# Antibody Fv designs against a PAS domain-containing protein

The target is a PAS domain-containing protein from Bacillota.

Target sequence: MSDTEYFDFFKGIVDSEEGPIVICNLDYRIVYANPAANTYYSTVSPLEGKLLESLMDEEMMSKVVMSVEWFKEDKKNNKVYALHDSKHNVDMYILAIRKHNEKLIGFYGRREDRNPDRGRQFDLD

Starting Fv, with heavy (HC) and light (LC) chains each numbered sequentially: VH: QVQLQESGPGLVKPSETLSLTCTVSGFSVSDAVWHWVRQAPGKGLEWLGVIAKNGDTYYNTPFTSRLTISVDTSKNQFSLKLSSVTAADTAVYYCARGTMLYIDHWGQGTLVTVSS VL: EIVLTQSPDFQSVTPKEKVTITCRASQSVYQILHWYQQKPDQSPKLLIKHASELISGIPSRFSGSGSGTDFTLTINSLEAEDAATYYCQQHLYNRVTFGQGTKLEIK

Co-folded model of the target and the binder:
Amino acid sequence: MSDTEYFDFFKGIVDSEEGPIVICNLDYRIVYANPAANTYYSTVSPLEGKLLESLMDEEMMSKVVMSVEWFKEDKKNNKVYALHDSKHNVDMYILAIRKHNEKLIGFYGRREDRNPDRGRQFDLD
Amino acid sequence: QVQLQESGPGLVKPSETLSLTCTVSGFSVSDAVWHWVRQAPGKGLEWLGVIAKNGDTYYNTPFTSRLTISVDTSKNQFSLKLSSVTAADTAVYYCARGTMLYIDHWGQGTLVTVSS
Amino acid sequence: EIVLTQSPDFQSVTPKEKVTITCRASQSVYQILHWYQQKPDQSPKLLIKHASELISGIPSRFSGSGSGTDFTLTINSLEAEDAATYYCQQHLYNRVTFGQGTKLEIK
């Protein structure tokens, strides 16, 4: 598999996620945001190239910085449960991105919808 | 109770390497993040650098070419080496325990004088 | 580099008064700001982390507030033992910096 094909597969996985995914480097600059993220933060889209603080209030930025510094403390530190949005029943996480499972190179945020899926299983119609 | 004690020569000649050791008691050196901070006489605090649990080091920008921080788990110690010292490196040197964000325990400090 | 500027540099204070010390950052540090106390001839001691979180064992007369660039340390009813130099500190972009210090002395 070529590097371009490999990239296309991983990008495809990220882009197919229904929840917003925002990927940042260690300077807190957005290096990639999936389609859901650009929709969710439409007032400041496109997100790529912007500082993360353009999306987040200072309380959330503090949590992000604390999480990233915690990731630097130990390579075993990779995931922070940042908050629960009780109105939408969504959990928000901050996750480390590491090269070769060791060197911290960035982080990303994602959401987990905790509502049960009410659709019929295996519904291809 | 955690205790931190700095040790090393109190006098270092210009151009030589300043070498200090921090002995950790009541706590495992493997379980925390370790800092070095210094304070020139009558001056404020200056952060030198930090070593994370996995051995990664982060040094204050002016010191990146001169500073080495390391851990010796067998002796429950961590250390500082600062090369090519000048009189400007005369200070009280503190070892400290903390997180990447802040310091929660400080050693007593040891004065190092750089003089001919 | 993020510069932390404290005000005042020095203050002579009367016991039982309210004392306020400020720290201004050259750019936003969000809520990632910490306060230390250093009594004469002693090592520094952490008082407050993350702008407002009082450290266990620190008297409740100490409090902190602020976010972004402007932060305050407040001593609500000063005691003689509070005579010390106070430092703010941040750790953003892999560099810890301290403010220049604020020295409190008792009148």
């Amino acid at each position: 598999m070529s590097d371009t094909e490999y990239f296309d597969f991983f990008k495809g996985i990220v882009d197919s996620e229904e929840g917003p995914i925002v990927i940042c480097n260690l300077d807190y600059r957005i290096v990639y945001a999936n389609p859901a993220a650009n929709t969710y933060y439409s007032t400041v889209s496109p997100l790529e190239g912007k500082l993360l603080e353009s999306l987040m209030d200072e309380e959330m930025m503090s949590k992000v910085v604390m999480s990233v510094e915690w990731f630097k403390e130990d390579k075993k530190n990779n995931k922070v449960y940042a908050l629960h949005d009780s109105k939408h029943n969504v959990d928000m996480y901050i996750l480390a991105i590491r090269k070769h499972n060791e060197k911290l190179i960035g982080f990303y945020g994602r959401r987990e919808d905790r509502n049960p899926d009410r659709g019929r299983q295996f519904d291809l119609d | 109770q955690v205790q931190l004690q700095e040790s090393g020569p109190g006098l270092v000649k210009p151009s030589e390497t300043l070498s200090l050791t921090c002995t950790v008691s009541g706590f495992s050196v493997s379980d925390a993040v370790w800092h070095w901070v210094r304070q020139a006489p009558g001056k404020g605090l200056e952060w030198l650098g930090v070593i994370a649990k996995n051995g990664d080091t982060y040094y204050n920008t002016p010191f990146t070419s001169r500073l080495t921080i390391s851990v010796d788990t067998s002796k429950n110690q961590f250390s500082l080496k600062l090369s090519s010292v000048t009189a400007a490196d005369t200070a009280v040197y503190y070892c400290a325990r903390g997180t990447m964000l802040y310091i929660d325990h400080w050693g007593q400090g040891t004065l190092v004088t750089v003089s001919s | 580099e993020i510069v932390l500027t404290q005000s005042p540099d020095f203050q002579s204070v009367t016991p039982k008064e309210k004392v306020t010390i400020t720290c201004r950052a050259s750019q936003s540090v969000y809520q990632i700001l910490h306060w230390y106390q250093q009594k004469p001839d002693q090592s520094p001691k952490l008082l407050i982390k993350h702008a407002s979180e009082l450290i266990s064992g620190i008297p409740s007369r100490f409090s902190g507030s602020g976010s972004g660039t402007d932060f305050t340390l407040t001593i609500n009813s000063l005691e003689a033992e509070d005579a010390a130099t106070y430092y703010c500190q941040q750790h953003l972009y892999n560099r810890v910096t301290f403010g220049q210090g604020t020295k409190l002395e008792i009148k």

All structures and binding effects described here are computed, and none is measured.

## CDR-H3 and CDR-L1 along the target's helical face

The first design carries HC L101Y in CDR-H3, where the leucine rests against target M66 and E69. Predicted engagement of the target wanes, so the starting Fv remains the template, the best design so far and the base for the next mutation. The tyrosine keeps both contacts and adds a hydrogen bond to the backbone of target M66. Fitting the larger ring may cost more than that bond returns.

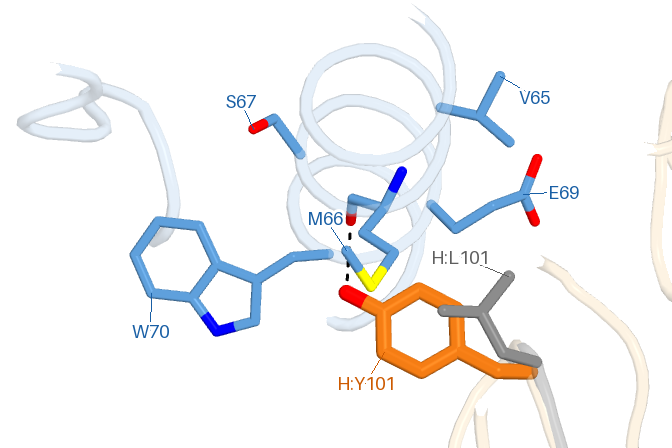
HC L101Y is shown with the old side chain in gray, the new one in orange, and target M66, E69 and their neighbours in blue. These views use one predicted model apiece and draw its polar contacts as dashes; only those that persist from model to model count as bonds in the text.

The next design pairs HC N54Y with LC Y30I. HC N54 only grazes target K72, E73 and K75, whereas LC Y30 hydrogen-bonds to target E53 and lies across E58, M61, S62 and V65. Introduce both and the prediction is a steep decline in binding. HC Y54 reaches target D74, K75 and K76, but LC I30 touches only target E58 and M61. The Fv shifts, and LC Q31 and I32 let go of target S62. Loss of the LC ring is a plausible cause, though the two mutations cannot be separated.

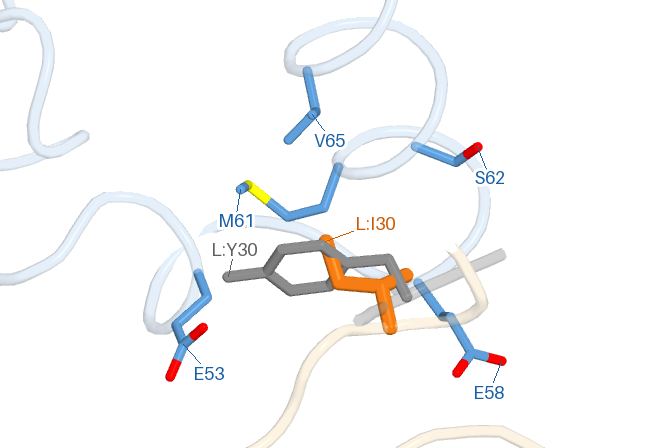
LC Y30I is shown with target E53, E58, M61, S62 and V65.

LC Y30R alone replaces the same tyrosine, with its broad footprint, by a flexible cation. Compared with the template, it is predicted to reduce affinity sharply. The arginine forms salt bridges with target E53 and E58 and still meets M61 and S62. However, it misses target V65, and LC Q31 and I32 again lose target S62. The ring probably seats the whole loop in a way that charge pairing cannot replace.

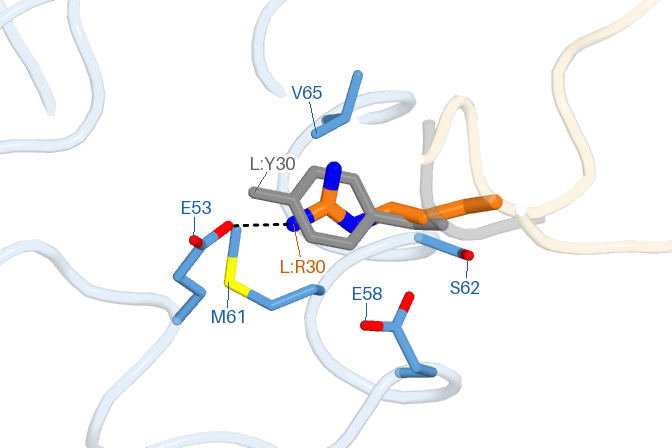
LC Y30R is shown among target E53, E58, M61, S62 and V65.

Another design combines LC Y30R with LC Q31H, at a glutamine that touches target S62 and bonds to it through its own backbone. For this binder, the pair greatly hinders predicted binding. No reliable bound structure emerges, so there are no new contacts to interpret. The arginine is already damaging alone, which leaves the histidine's effect unknown.

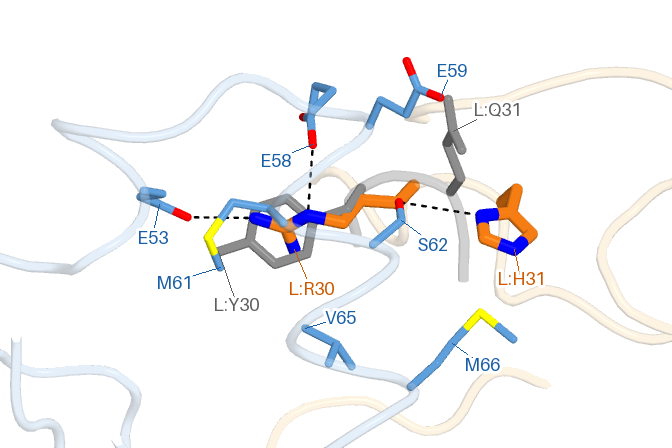
LC Y30R and Q31H are shown with target E53, E58, E59, M61, S62, V65 and M66.

## The interface edges at target E58 and K72 to K75

HC K53E and LC N94E add two acids. HC K53 shares a backbone-to-backbone hydrogen bond with target E73 and leans on D74, while LC N94 hydrogen-bonds to target K72. The prediction classes this mutant as affinity-reducing. LC E94 makes a salt bridge with target K72, and HC E53 keeps the backbone bond but brings negative charge close to target D74. That repulsion may outweigh the new bridge, although neither mutation is tested alone.

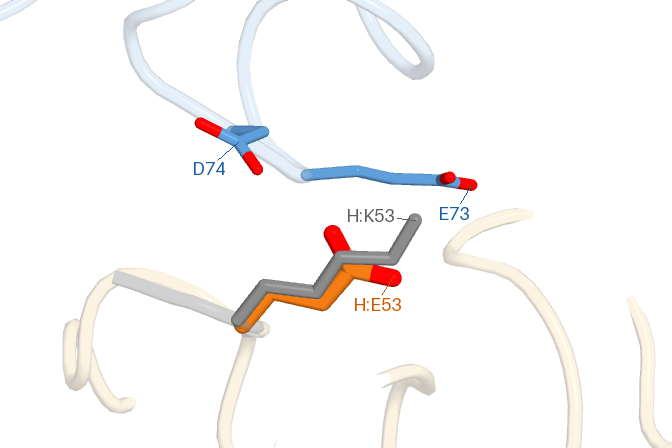
HC K53E is shown beside target E73 and D74.

LC S28A removes a hydroxyl that hydrogen-bonds to target E58. Modelled engagement persists essentially unchanged, and the template keeps its serine. The alanine has no lasting contact with the target, which suggests that the bond contributes little, as is common where water can take a partner's place.

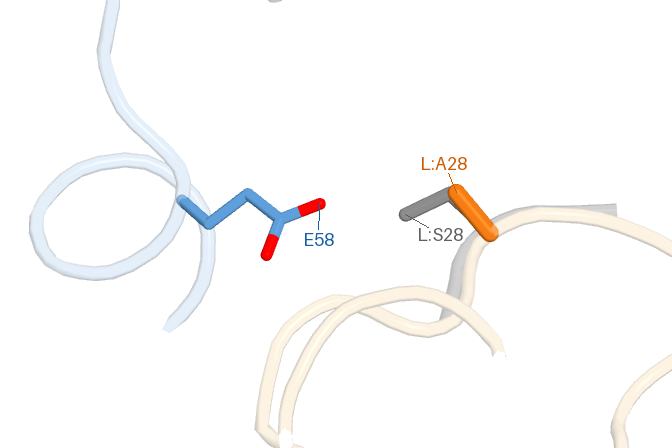
LC S28A is shown near target E58.

HC K53N puts a neutral amide in place of the lysine beside target E73 and D74. Introduce it and what you get is no appreciable shift in predicted binding, so it is not carried forward. Both the backbone bond and the contact with target D74 survive. Positive charge therefore seems dispensable here, even if negative charge may be unwelcome.

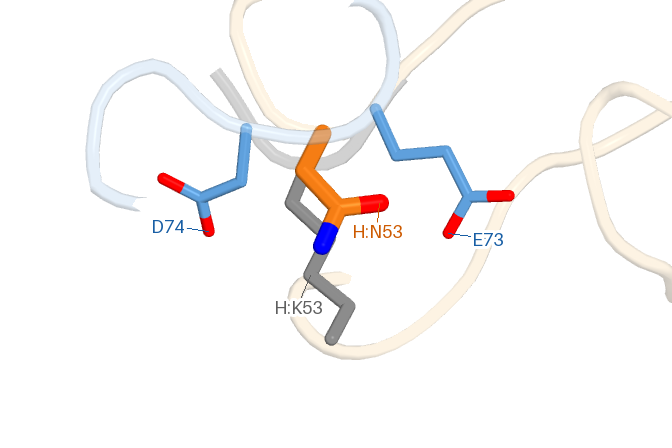
HC K53N is shown with target E73 and D74.

## The HC loops around target E73

HC N54S and HC T99I alter two peripheral residues: the asparagine skims target K72, E73 and K75, and the threonine scarcely reaches E73. Compared with the template, the pair is predicted to reduce affinity greatly. The Fv cannot be placed on the target with confidence, and the faint original contacts do not explain so large a loss.

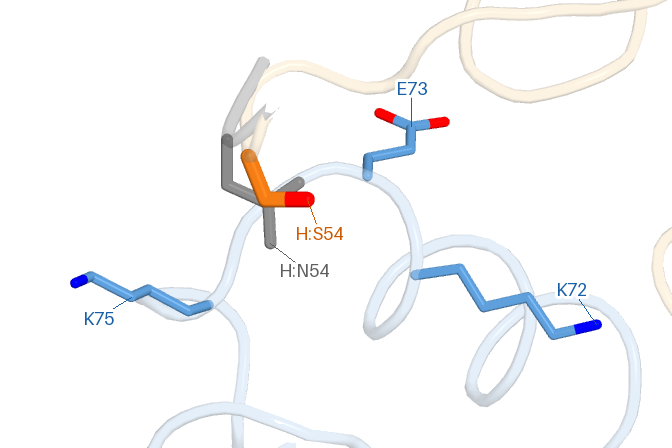
HC N54S is laid onto the template's pose, with target K72, E73 and K75.

HC V33S and HC T99S place two serines near target E73, which the valine presses against and the threonine only brushes. Together they hinder binding in the prediction. HC S33 gains a hydrogen bond to target E73, HC K53 now also lies against that glutamate, and HC S99 remains marginal. The new polar bond may be a poor trade for the valine's nonpolar surface, but either mutation could be responsible.

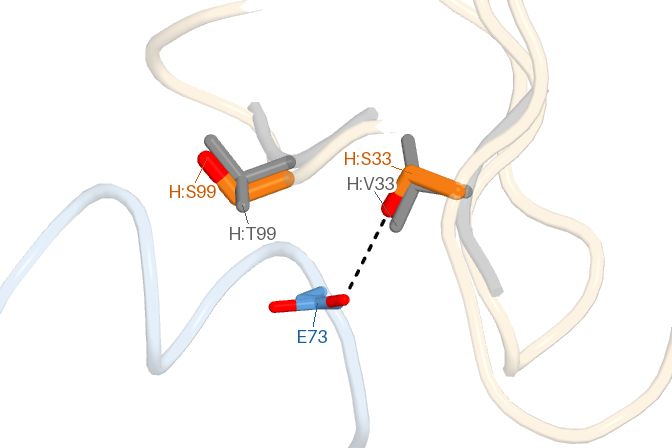
HC V33S and T99S are shown around target E73.

HC A52K and HC M100R bring two long cations to the same area. The alanine sits against target E73, and the methionine spans target E69, K72 and E73 while its backbone bonds to E73. This mutant's computed classification is strongly affinity-reducing, and it yields no dependable bound arrangement. Crowding around the glutamate is one possible reason, despite the complementary charges.

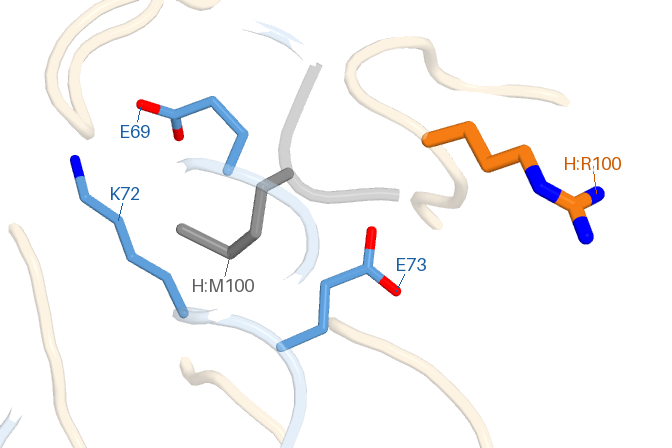
HC M100R is laid onto the template's pose, with target E69, K72 and E73.

HC N54D turns the amide that lightly touches target K72, E73 and K75 into an acid of nearly the same shape. Predicted engagement intensifies, and this design becomes the template. The aspartate settles against target D74 and K75, forming both a salt bridge with K75 and a hydrogen bond to its backbone. These gains apparently outweigh the nearby like charge of target D74 and a looser fit between LC Q31 and target S62.

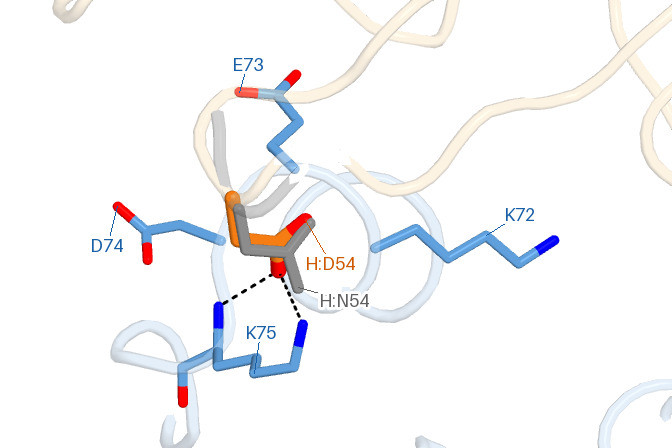
HC N54D is shown with target K72, E73, D74 and K75.

On this template, HC T99L and HC M100R replace the threonine at the fringe of target E73 and the methionine that covers target E69, K72 and E73. Introduce them and computed binding declines. The arginine forms a salt bridge with target E73 but gives up E69 and K72. HC V33 and A52 also lose target E73, and HC K53 bonds to it differently, while LC G68 gains a backbone bond to target E58. As at LC position 30, a salt bridge seems not to repay lost packing, though the leucine may contribute.

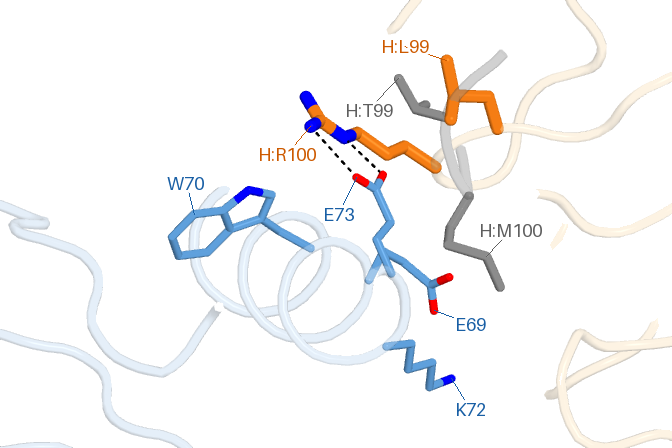
HC M100R and T99L are shown with target E69, W70, K72 and E73.

## The target's S62 patch and E73 to K75 region

HC A52T comes with LC Q31L. The alanine abuts target E73, and the glutamine now holds target S62 only through a backbone hydrogen bond. Compared with the template, the pair is predicted to enhance affinity, and both mutations are carried forward. HC T52 still meets target E73, while LC L31 keeps the backbone bond and fits closely against target S62. Elsewhere, the LC G68 backbone bonds to target E58, and HC Y58 leaves target K72. Modestly larger nonpolar surfaces may improve the fit, but the credit cannot be divided.

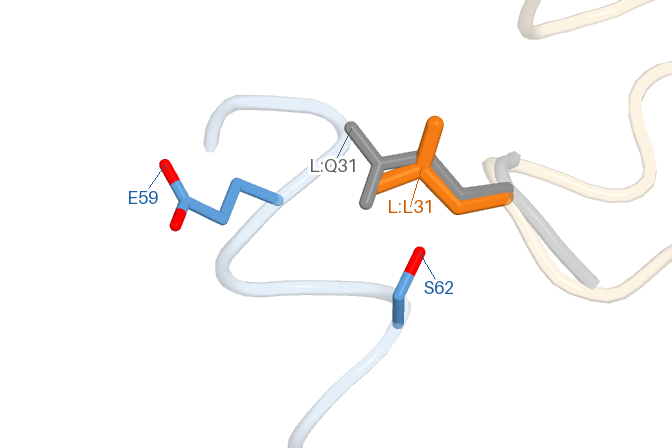
LC Q31L is shown beside target E59 and S62.

HC M100H and LC L31Y substitute rings for the methionine on target E69, K72 and E73 and the leucine on target S62. For this binder, the combination severely hinders modelled binding. Both positions nevertheless keep their contacts. The histidine adds a hydrogen bond to target E69, and the tyrosine extends to target E58 and E59. The contacts do not explain the loss, although rigid rings could introduce strain.

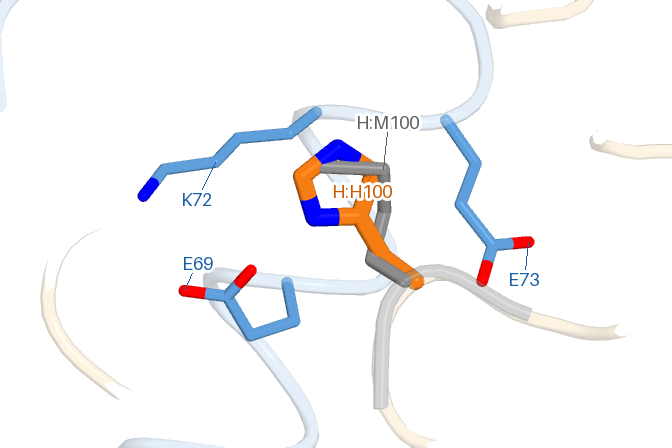
HC M100H is shown with target E69, K72 and E73.

HC D54E lengthens the acid that, in the current template, lies against target D74 and K75 and bonds to the K75 backbone, without the earlier salt bridge. The mutant is predicted to be affinity-reducing, so aspartate stays. Glutamate makes the same contacts and faces the same like charge, leaving no visible cause. Its extra flexibility may make it costlier to hold in place.

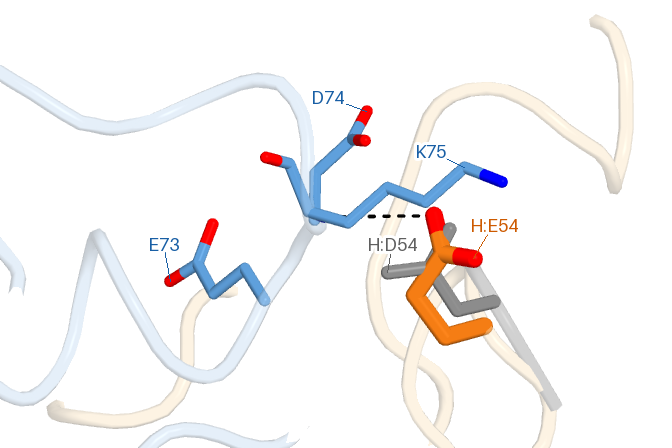
HC D54E is shown with target E73, D74 and K75.

LC I32L is paired with LC V96M. The isoleucine nestles against target S62, V65 and M66, while the valine has no persistent target contact. Predicted engagement intensifies, and the template takes both mutations. LC L32 touches the same three residues, LC M96 makes no stable contact, and LC L31 now reaches target E59. Leucine's different branching may reseat CDR-L1, or the methionine may act indirectly within the Fv.

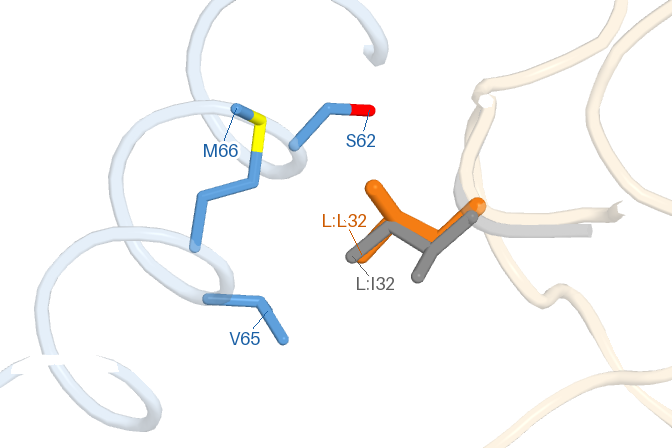
LC I32L is shown with target S62, V65 and M66.

## The whole interface

The best design overall carries HC A52T and N54D with LC Q31L, I32L and V96M. It is predicted to bind far better than the starting Fv, and its interface is modelled with confidence.

Final sequence: VH: QVQLQESGPGLVKPSETLSLTCTVSGFSVSDAVWHWVRQAPGKGLEWLGVITKDGDTYYNTPFTSRLTISVDTSKNQFSLKLSSVTAADTAVYYCARGTMLYIDHWGQGTLVTVSS VL: EIVLTQSPDFQSVTPKEKVTITCRASQSVYLLLHWYQQKPDQSPKLLIKHASELISGIPSRFSGSGSGTDFTLTINSLEAEDAATYYCQQHLYNRMTFGQGTKLEIK

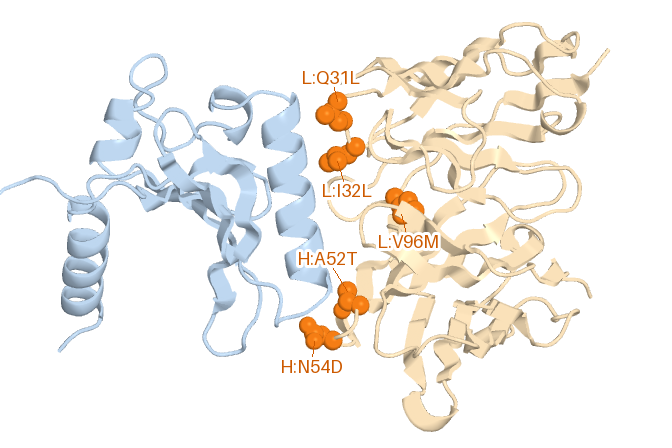
The final complex is shown with the target in pale blue, the Fv in pale orange, and side chains that differ from the start as orange spheres.

On the target's helical face from E58 to M66, the predictions favor broad, uncharged packing. That means tyrosine at LC 30 and, as parts of paired mutations, leucines at LC 31 and 32. Leucine is also preferred to tyrosine at HC 101, beside target M66 and E69.

Around target E73, they favor methionine at HC 100, valine at HC 33 and compact threonines at HC 52 and 99, although all of that evidence comes from paired mutations. HC 53 supplies a backbone hydrogen bond and accepts lysine or asparagine. HC 54 does best with a short acid, aspartate, facing target K75.

The predictions argue against trading the packing at LC 30 or HC 100 for arginine salt bridges, however acidic the surface looks, and more tentatively against an acid at HC 53. Added hydrogen bonds are also a poor guide on their own. The favored designs keep the central packing residues and refine their neighbours with side chains of similar size.